The target was ADP-ribose pyrophosphatase: MKGPRVAVAAVAVKDGRIVLIKRKYPPNPGRWSLPGGHVELGERLEDAVLRELKEETGLTGRVVGFLRPVEYIEAEGGEVRYHFVILVYRVEVVGDAEPRAGGDAEEAVAVPLEKALGMDLTKTTREVLAGLLPQL

The starting design was a 93-residue minibinder: GRREAYRRLVESYRQRPSLSGFGGDMDAIRRAFVRGDEEAQDEAVRLLRRLDRRLEKLAASASPARRRDIEELRRAVRAAIGEAGKDSPSAYV

All structures and outcomes here came from computational prediction, and no affinity was measured. In the starting model, the binder's third and fourth helices met a target loop running from Lys24 to Pro27, with salt bridges to target Arg5, Lys24 and Asp104. The binder's C-terminal tail, residues 87 to 93, lay across target strands bearing Ala7, Tyr72, Phe84 and Ile86 and ended beside target Thr122 and Thr125. Each step mutated the parent sequence, meaning the best design up to that point, and was compared with it.

## Step 1: Ser90Met and Val93Ala

In the binder's tail, Ser90 rested on target Gly37, while Val93 sat against target Leu34 and Ile86 and made backbone hydrogen bonds to Thr122 and Thr125. Given Ser90Met and Val93Ala, the model expected greatly diminished binding. The variant could not be placed reliably and was dropped. Methionine may have crowded a tight spot, or alanine may have left a hydrophobic space unfilled.

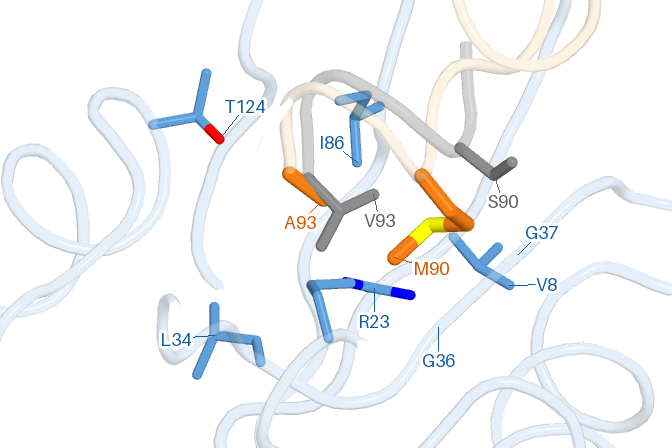
Ser90Met and Val93Ala near target Leu34, Gly37 and Ile86, with old side chains gray, new ones orange and target residues blue. Each close-up shows one of several predicted models, with close polar atoms joined by dashes; some don't hold up in repeat predictions, and the text doesn't count them.

## Step 2: Ser88Arg

Binder Ser88 formed a hydrogen bond with target His38. The Ser88Arg variant was predicted to bind worse, so the parent sequence stood. No dependable binding arrangement emerged. A long, positive side chain may have fitted poorly so near target Arg5.

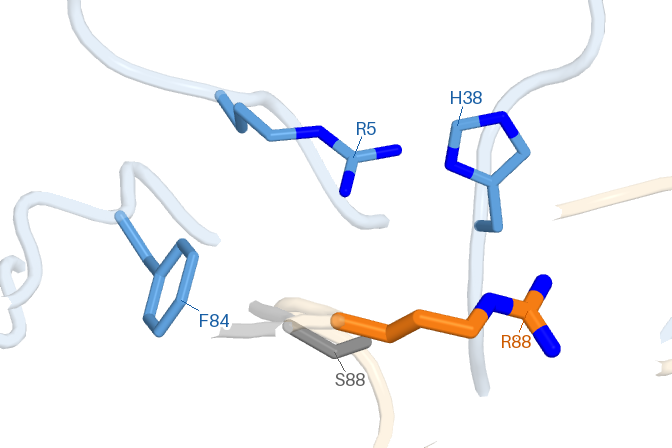
Ser88Arg with target Arg5, His38 and Phe84.

## Step 3: Arg78Phe

Arg78, on the binder's fourth helix, lay against target Tyr25. The binder with Arg78Phe was expected to bind more avidly than the parent sequence, and replaced it. Phenylalanine kept the Tyr25 contact and also reached target Pro26. Aromatic rings pack well against tyrosine and proline, so a large nonpolar face probably suited this patch better than a flexible, charged chain.

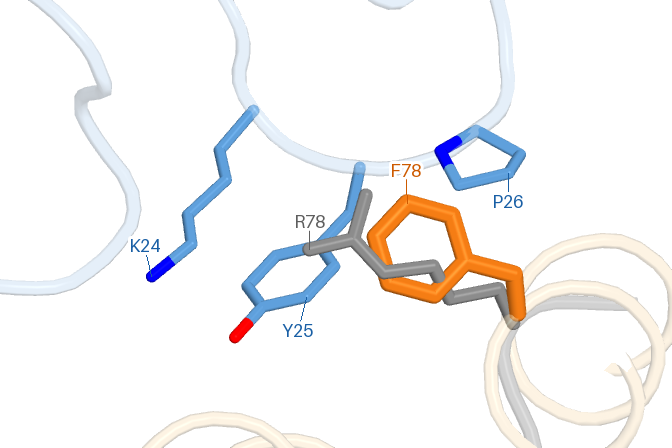
Arg78Phe beside target Lys24, Tyr25 and Pro26.

## Step 4: Asp42Leu and Phe78Arg

Asp42, on the binder's third helix, formed a salt bridge with target Arg5, and Phe78 covered target Tyr25 and Pro26. With Asp42Leu and Phe78Arg, predicted affinity sank below that of the parent sequence, which was retained.

Leu42 found no lasting contact. Arg78 touched Tyr25 and hydrogen-bonded to the backbone of target Lys24, but gave up Pro26. Salt bridges from binder Glu38 to target Arg5 and binder Arg53 to target Asp104 also disappeared. Undoing step 3 likely explained some of the decline, leaving the cost of Leu42 uncertain.

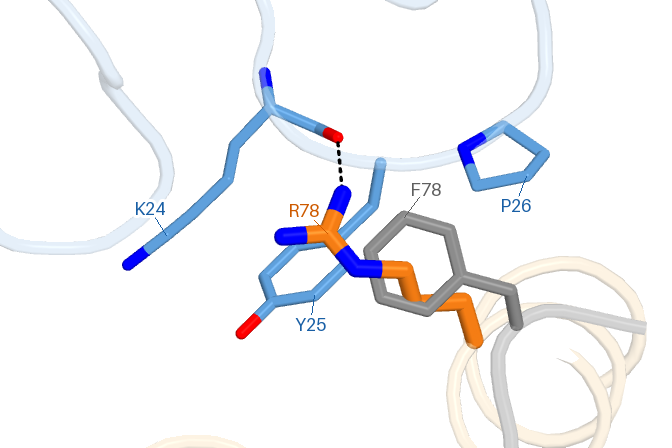
Phe78Arg beside target Lys24, Tyr25 and Pro26.

## Step 5: Asp42Tyr, Ser88Tyr and Val93Gln

Binder Asp42 paired with target Arg5, Ser88 now only grazed target Arg5 and Phe84, and Val93 met target Leu34 and Ile86. When given Asp42Tyr, Ser88Tyr and Val93Gln, the binder was predicted to bind far worse. It had no convincing bound structure and was set aside. A lost charge pair, added bulk and a polar amide in a hydrophobic site were all plausible causes.

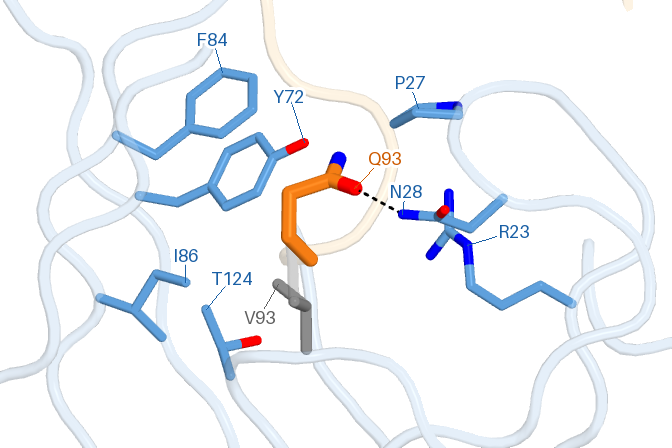
Val93Gln among target Tyr72, Phe84, Ile86 and Thr124.

## Step 6: Val93Ile

The binder's terminal Val93 contacted target Leu34 and Ile86, with a backbone hydrogen bond to Thr122. Given Val93Ile, the model expected essentially unaltered binding, and valine stayed. Isoleucine kept those contacts and added target Ala9, Gly36 and hydrogen bonding to Thr125, while binder Arg53 lost its bridge to target Asp104. The site apparently had room for a slightly larger hydrophobic group without rewarding it.

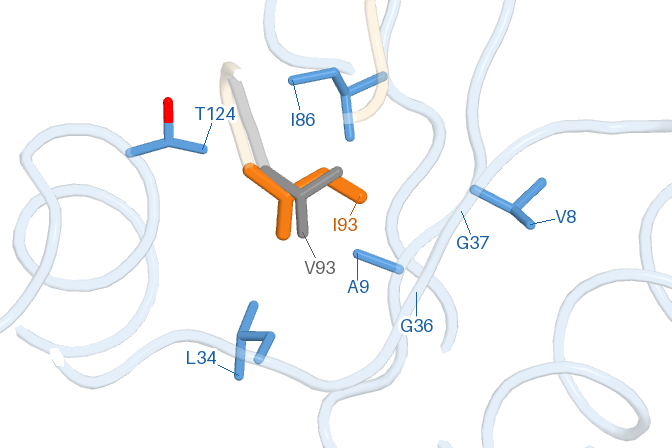
Val93Ile among target Ala9, Leu34, Gly36 and Ile86.

## Step 7: Glu56Gln, Ile81Gln and Pro89Asp

Binder Glu56 formed a salt bridge with target Lys24, Ile81 leaned on target Tyr25, and Pro89 nestled among target Arg5, Val6, Ala7 and Phe84. The variant combining Glu56Gln, Ile81Gln and Pro89Asp was computed to bind much worse and was discarded. Its position on the target was uncertain. Removing a charge pair while making two nonpolar contacts polar could have weakened several parts of the interface together.

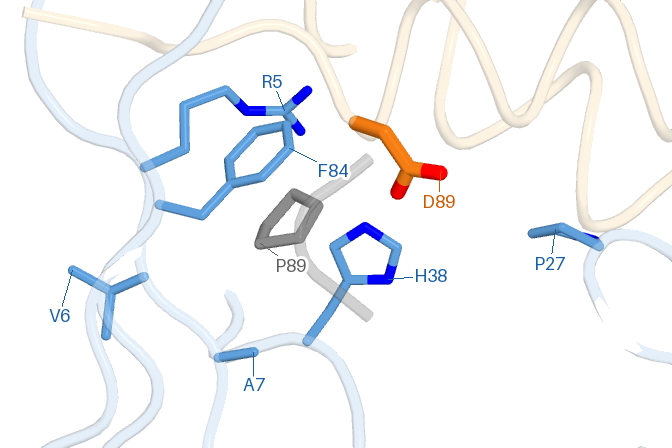
Pro89Asp, laid onto the earlier design's pose, near target Arg5, Val6, Ala7 and Phe84.

## Step 8: Asp87Glu

Asp87, at the start of the binder's tail, made a backbone hydrogen bond to target Arg5 and a salt bridge to target Arg81. The binder with Asp87Glu was expected to bind about as avidly as the parent sequence, which stayed unchanged. Glutamate preserved the backbone bond but lost the bridge, suggesting that this charge pair contributed little.

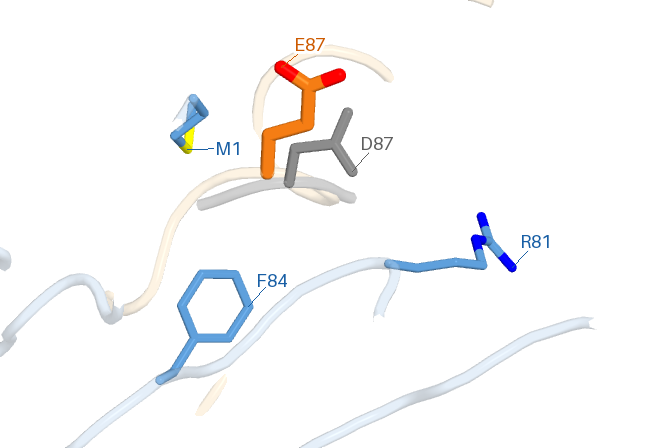
Asp87Glu with target Met1, Arg81 and Phe84.

## Step 9: Arg49Lys

Arg49, on the binder's third helix, touched target Tyr25 and formed a salt bridge with target Asp104. The Arg49Lys variant's predicted affinity rose above that of the parent sequence, and lysine was carried forward. It made the same contacts, while binder Arg53 lost its bridge to Asp104, so the contacts did not explain the gain. Possibly the smaller positive group fitted more comfortably.

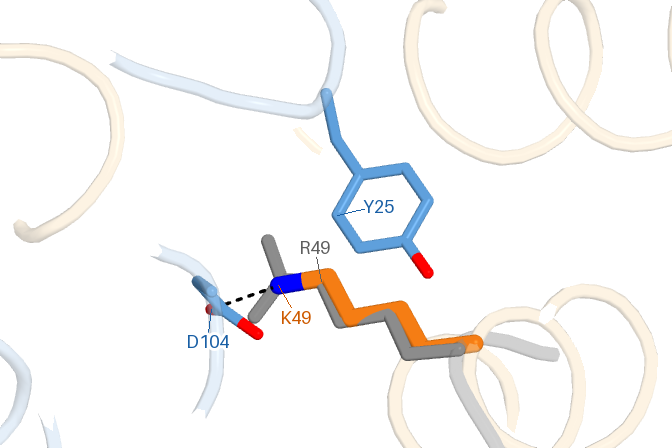
Arg49Lys with target Tyr25 and Asp104.

## Step 10: Pro89Phe

Binder Pro89 sat against target Arg5, Val6, Ala7 and Phe84. Once given Pro89Phe, the binder was predicted to bind far worse, so proline remained.

Phenylalanine kept Ala7 and Phe84 but exchanged Arg5 and Val6 for target His38. Although binder Val93 gained target Gly36, the tail lost its backbone bonds to target Arg5 and Thr122, and binder Ser90 left target Gly37. These scattered changes suggested that proline's compact, rigid ring helped position the whole tail.

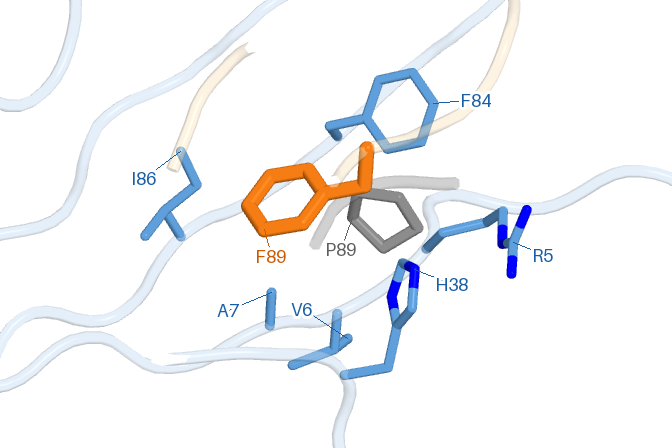
Pro89Phe among target Arg5, Val6, Ala7, His38 and Phe84.

## Step 11: Phe78Ile and Ala91Val

Binder Phe78 covered target Tyr25 and Pro26, and Ala91 rested on target Pro27. Given Phe78Ile and Ala91Val, the model expected sharply diminished binding, and neither was kept. Ile78 reached the same partners, but Val91 left Pro27 and merely brushed target Arg23, while binder Tyr92 lost contact with target Tyr82. The branched valine may have displaced the tail, though losing the aromatic ring could also have mattered.

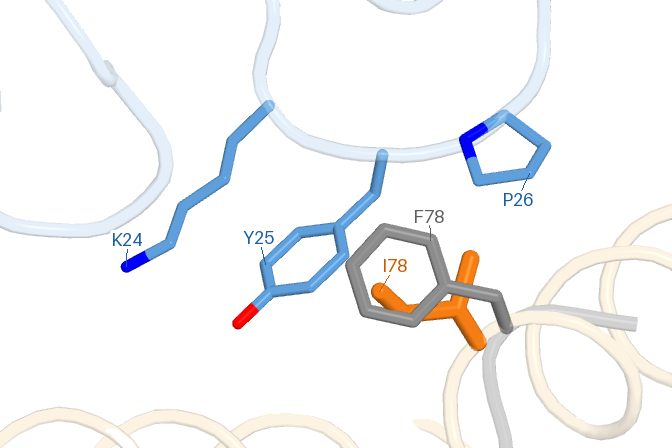
Phe78Ile beside target Lys24, Tyr25 and Pro26.

## Step 12: Glu38Gln and Asp87Trp

Both binder residues engaged target Arg5, Glu38 through packing and a salt bridge from the third helix, and Asp87 through its backbone. The variant with Glu38Gln and Asp87Trp was modelled as binding better and became the parent sequence.

Gln38 still lay against Arg5, without the charge pair. Trp87 retained the backbone bond and spread over target Met1, Arg81 and Tyr82. That added packing may have helped, but the two mutations' effects were not separated.

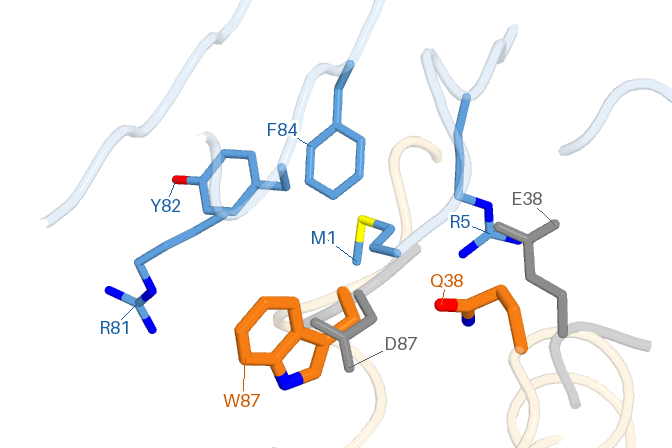
Asp87Trp and Glu38Gln with target Met1, Arg5, Arg81 and Tyr82.

## Step 13: Phe78His

Binder Phe78 still faced target Tyr25 and Pro26. The binder with Phe78His was expected to bind less avidly than the parent sequence and was not retained. Histidine touched both residues, although binder Trp87 lost target Tyr82. A smaller, more polar ring was probably a poorer match for this patch, even with the same partners.

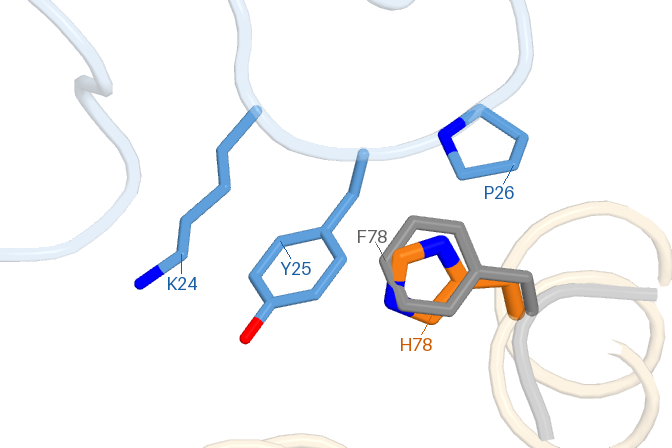
Phe78His beside target Lys24, Tyr25 and Pro26.

## Step 14: Gly85Ser

Gly85, near the end of the binder's fourth helix, only skimmed target Pro27. The Gly85Ser variant's computed affinity stayed roughly level with that of the parent sequence, which kept glycine. Serine made glancing contact with target Pro26 and Pro27, presumably too little to matter.

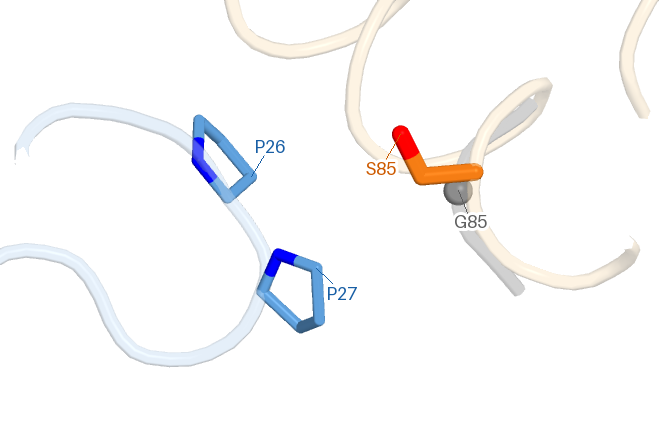
Gly85Ser near target Pro26 and Pro27.

## Step 15: Phe78Ala and Ala91Ile

Binder Phe78 met target Tyr25 and Pro26, while Ala91 met the adjacent Pro27. When given Phe78Ala and Ala91Ile, the binder was predicted to bind much worse. No trustworthy placement was found, and the pair was dropped. As in step 11, the ring at 78 was removed while position 91 grew, so lost packing, crowding or both could have been responsible.

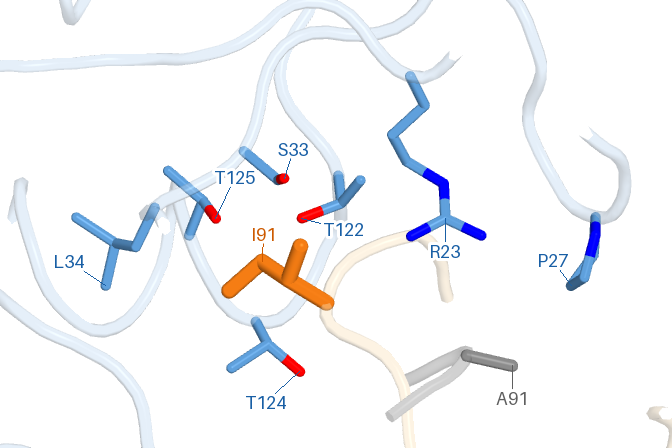
Ala91Ile, laid onto the earlier design's pose, near target Arg23, Pro27, Ser33 and Leu34.

## Step 16: Asp42Asn, Gly85Phe and Trp87Met

Binder Asp42 paired with target Arg5, Gly85 grazed target Pro27, and Trp87 covered target Met1, Arg81 and Tyr82. Given Asp42Asn, Gly85Phe and Trp87Met, the model expected severely diminished binding, and the parent sequence stood. The complex was too uncertain for its contacts to be read. Neutralizing Asp42 or forcing a large ring beside the target loop may have hurt, and a cost from methionine could not be excluded.

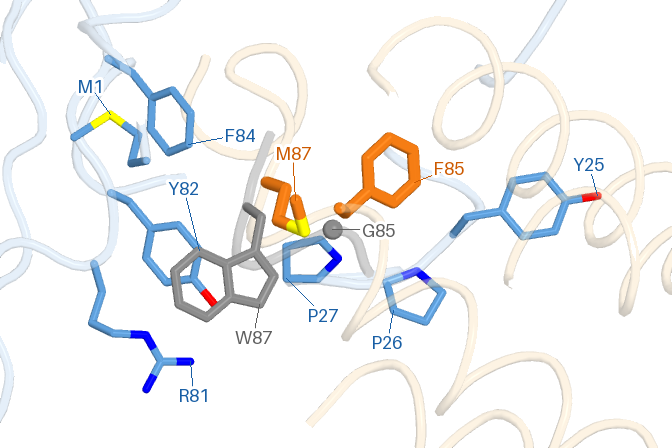
Trp87Met and Gly85Phe with target Met1, Pro26, Pro27, Arg81 and Tyr82.

## Step 17: Gln41Met, Gly85Ser and Trp87Gly

Gln41, on the binder's third helix, had no consistent target contact. Binder Gly85 skimmed target Pro27, and Trp87 lay on target Met1, Arg81 and Tyr82. With Gln41Met, Gly85Ser and Trp87Gly, predicted affinity rose above that of the parent sequence, and all three were carried forward.

Met41 found no stable partner, Ser85 lightly touched target Pro26 and Pro27, and Gly87 kept only the backbone bond to target Arg5. These contacts left the gain unexplained. Glycine might have eased the turn into the tail, or methionine stabilized its helix. Tryptophan's packing appeared dispensable in this combination.

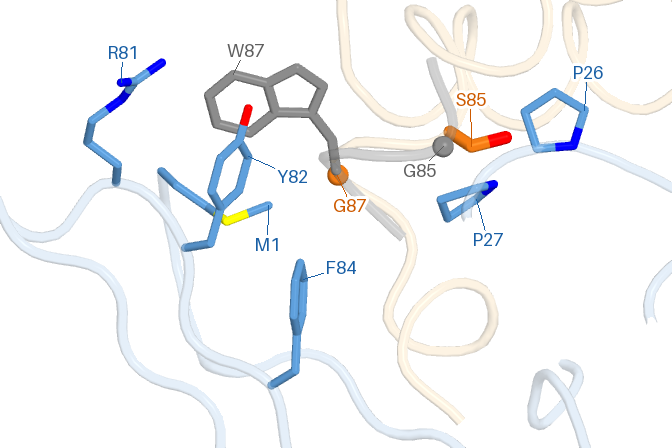
Trp87Gly and Gly85Ser with target Met1, Pro26, Pro27, Arg81 and Tyr82.

## Step 18: Lys49Arg and Pro89Ile

Binder Lys49 touched target Tyr25 and paired with Asp104, while Pro89 sat among target Arg5, Val6, Ala7 and Phe84. The variant with Lys49Arg and Pro89Ile was predicted to bind far worse and was rejected.

Both replacements kept those partners, but Arg49 also approached the positive target Arg23. Binder Ser90 lost target Gly37, binder Val93 traded target Leu34 for Gly36, and binder Ile81 gained target Pro26. Reversing step 9 probably cost something, perhaps through charge repulsion, and the tail again seemed to shift without proline.

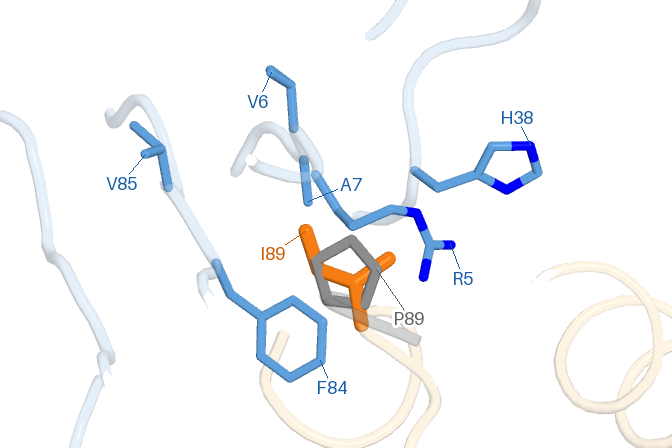
Pro89Ile among target Arg5, Val6, Ala7 and Phe84.

## Step 19: Lys49Glu, Lys86Tyr and Gly87Ala

Binder Lys49 bridged to target Asp104, Lys86 at the end of the fourth helix lay against target Tyr82, and Gly87 hydrogen-bonded to target Arg5. The binder with Lys49Glu, Lys86Tyr and Gly87Ala was expected to bind far less avidly than the parent sequence, which was kept.

Glu49 touched target Tyr25 and made a backbone hydrogen bond with it, but placed a negative charge beside Asp104. Tyr86 exchanged the Tyr82 contact for a hydrogen bond to target Arg81, and Ala87 preserved the Arg5 bond. Charge repulsion was a plausible cause, although it was not tested alone.

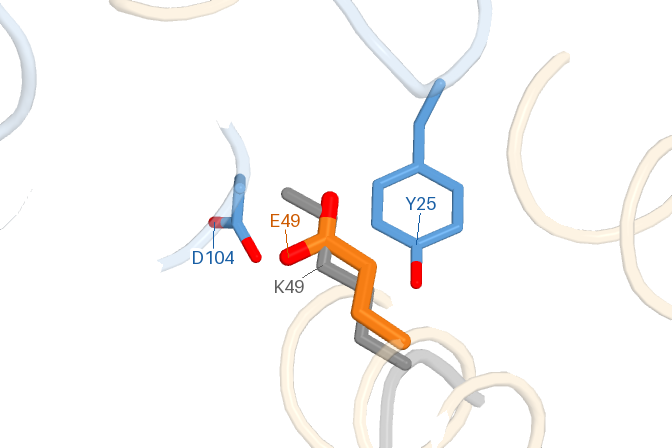
Lys49Glu with target Tyr25 and Asp104.

## The final design and what the predictions favored

The best design overall came from step 17: GRREAYRRLVESYRQRPSLSGFGGDMDAIRRAFVRGDQEAMDEAVRLLKRLDRRLEKLAASASPARRRDIEELRRAVFAAIGEASKGSPSAYV

It carried Glu38Gln, Gln41Met, Arg49Lys, Arg78Phe, Gly85Ser and Asp87Gly. Its predicted binding was far better than that of the starting design, and its interface was modelled with confidence.

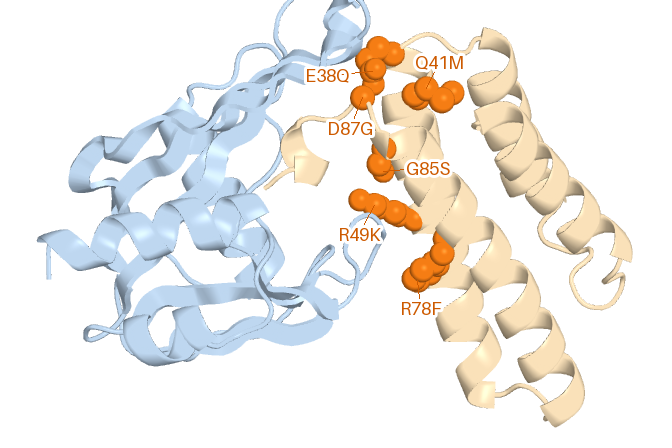
The whole final complex, with the target pale blue, the binder pale orange and side chains that differ from the start as orange spheres.

On the binder's helices, the predictions favored nonpolar packing against the target loop, flanked by complementary charges. Phenylalanine at 78, covering target Tyr25 and Pro26, outperformed arginine and histidine. Binder Ile81 and Asp52 also contacted Tyr25, the latter with a hydrogen bond. Lysine was preferred to arginine at 49, opposite target Asp104. Binder Asp42 and Glu56 paired with target Arg5 and Lys24, respectively, though neither was mutated alone.

In the binder's tail, the predictions favored a close fit that preserved backbone hydrogen bonds to target Arg5, Thr122, Thr124 and Thr125. That meant proline at 89 and valine or isoleucine at 93, against target Leu34 and Ile86. Binder Tyr92, never varied, supplied aromatic packing against target Tyr72 and Phe84. Position 87 accepted very different residues, probably because its recurring contact came from the backbone.

The clearest changes to avoid in the binder were phenylalanine at 89, arginine at 88 and a polar residue at 78. Evidence from combined mutations also argued against a negative charge at 49, loss of the acid at 42, a small or polar residue at 93, and large side chains at 85, 90 or 91, where the favored designs kept glycine, serine or alanine.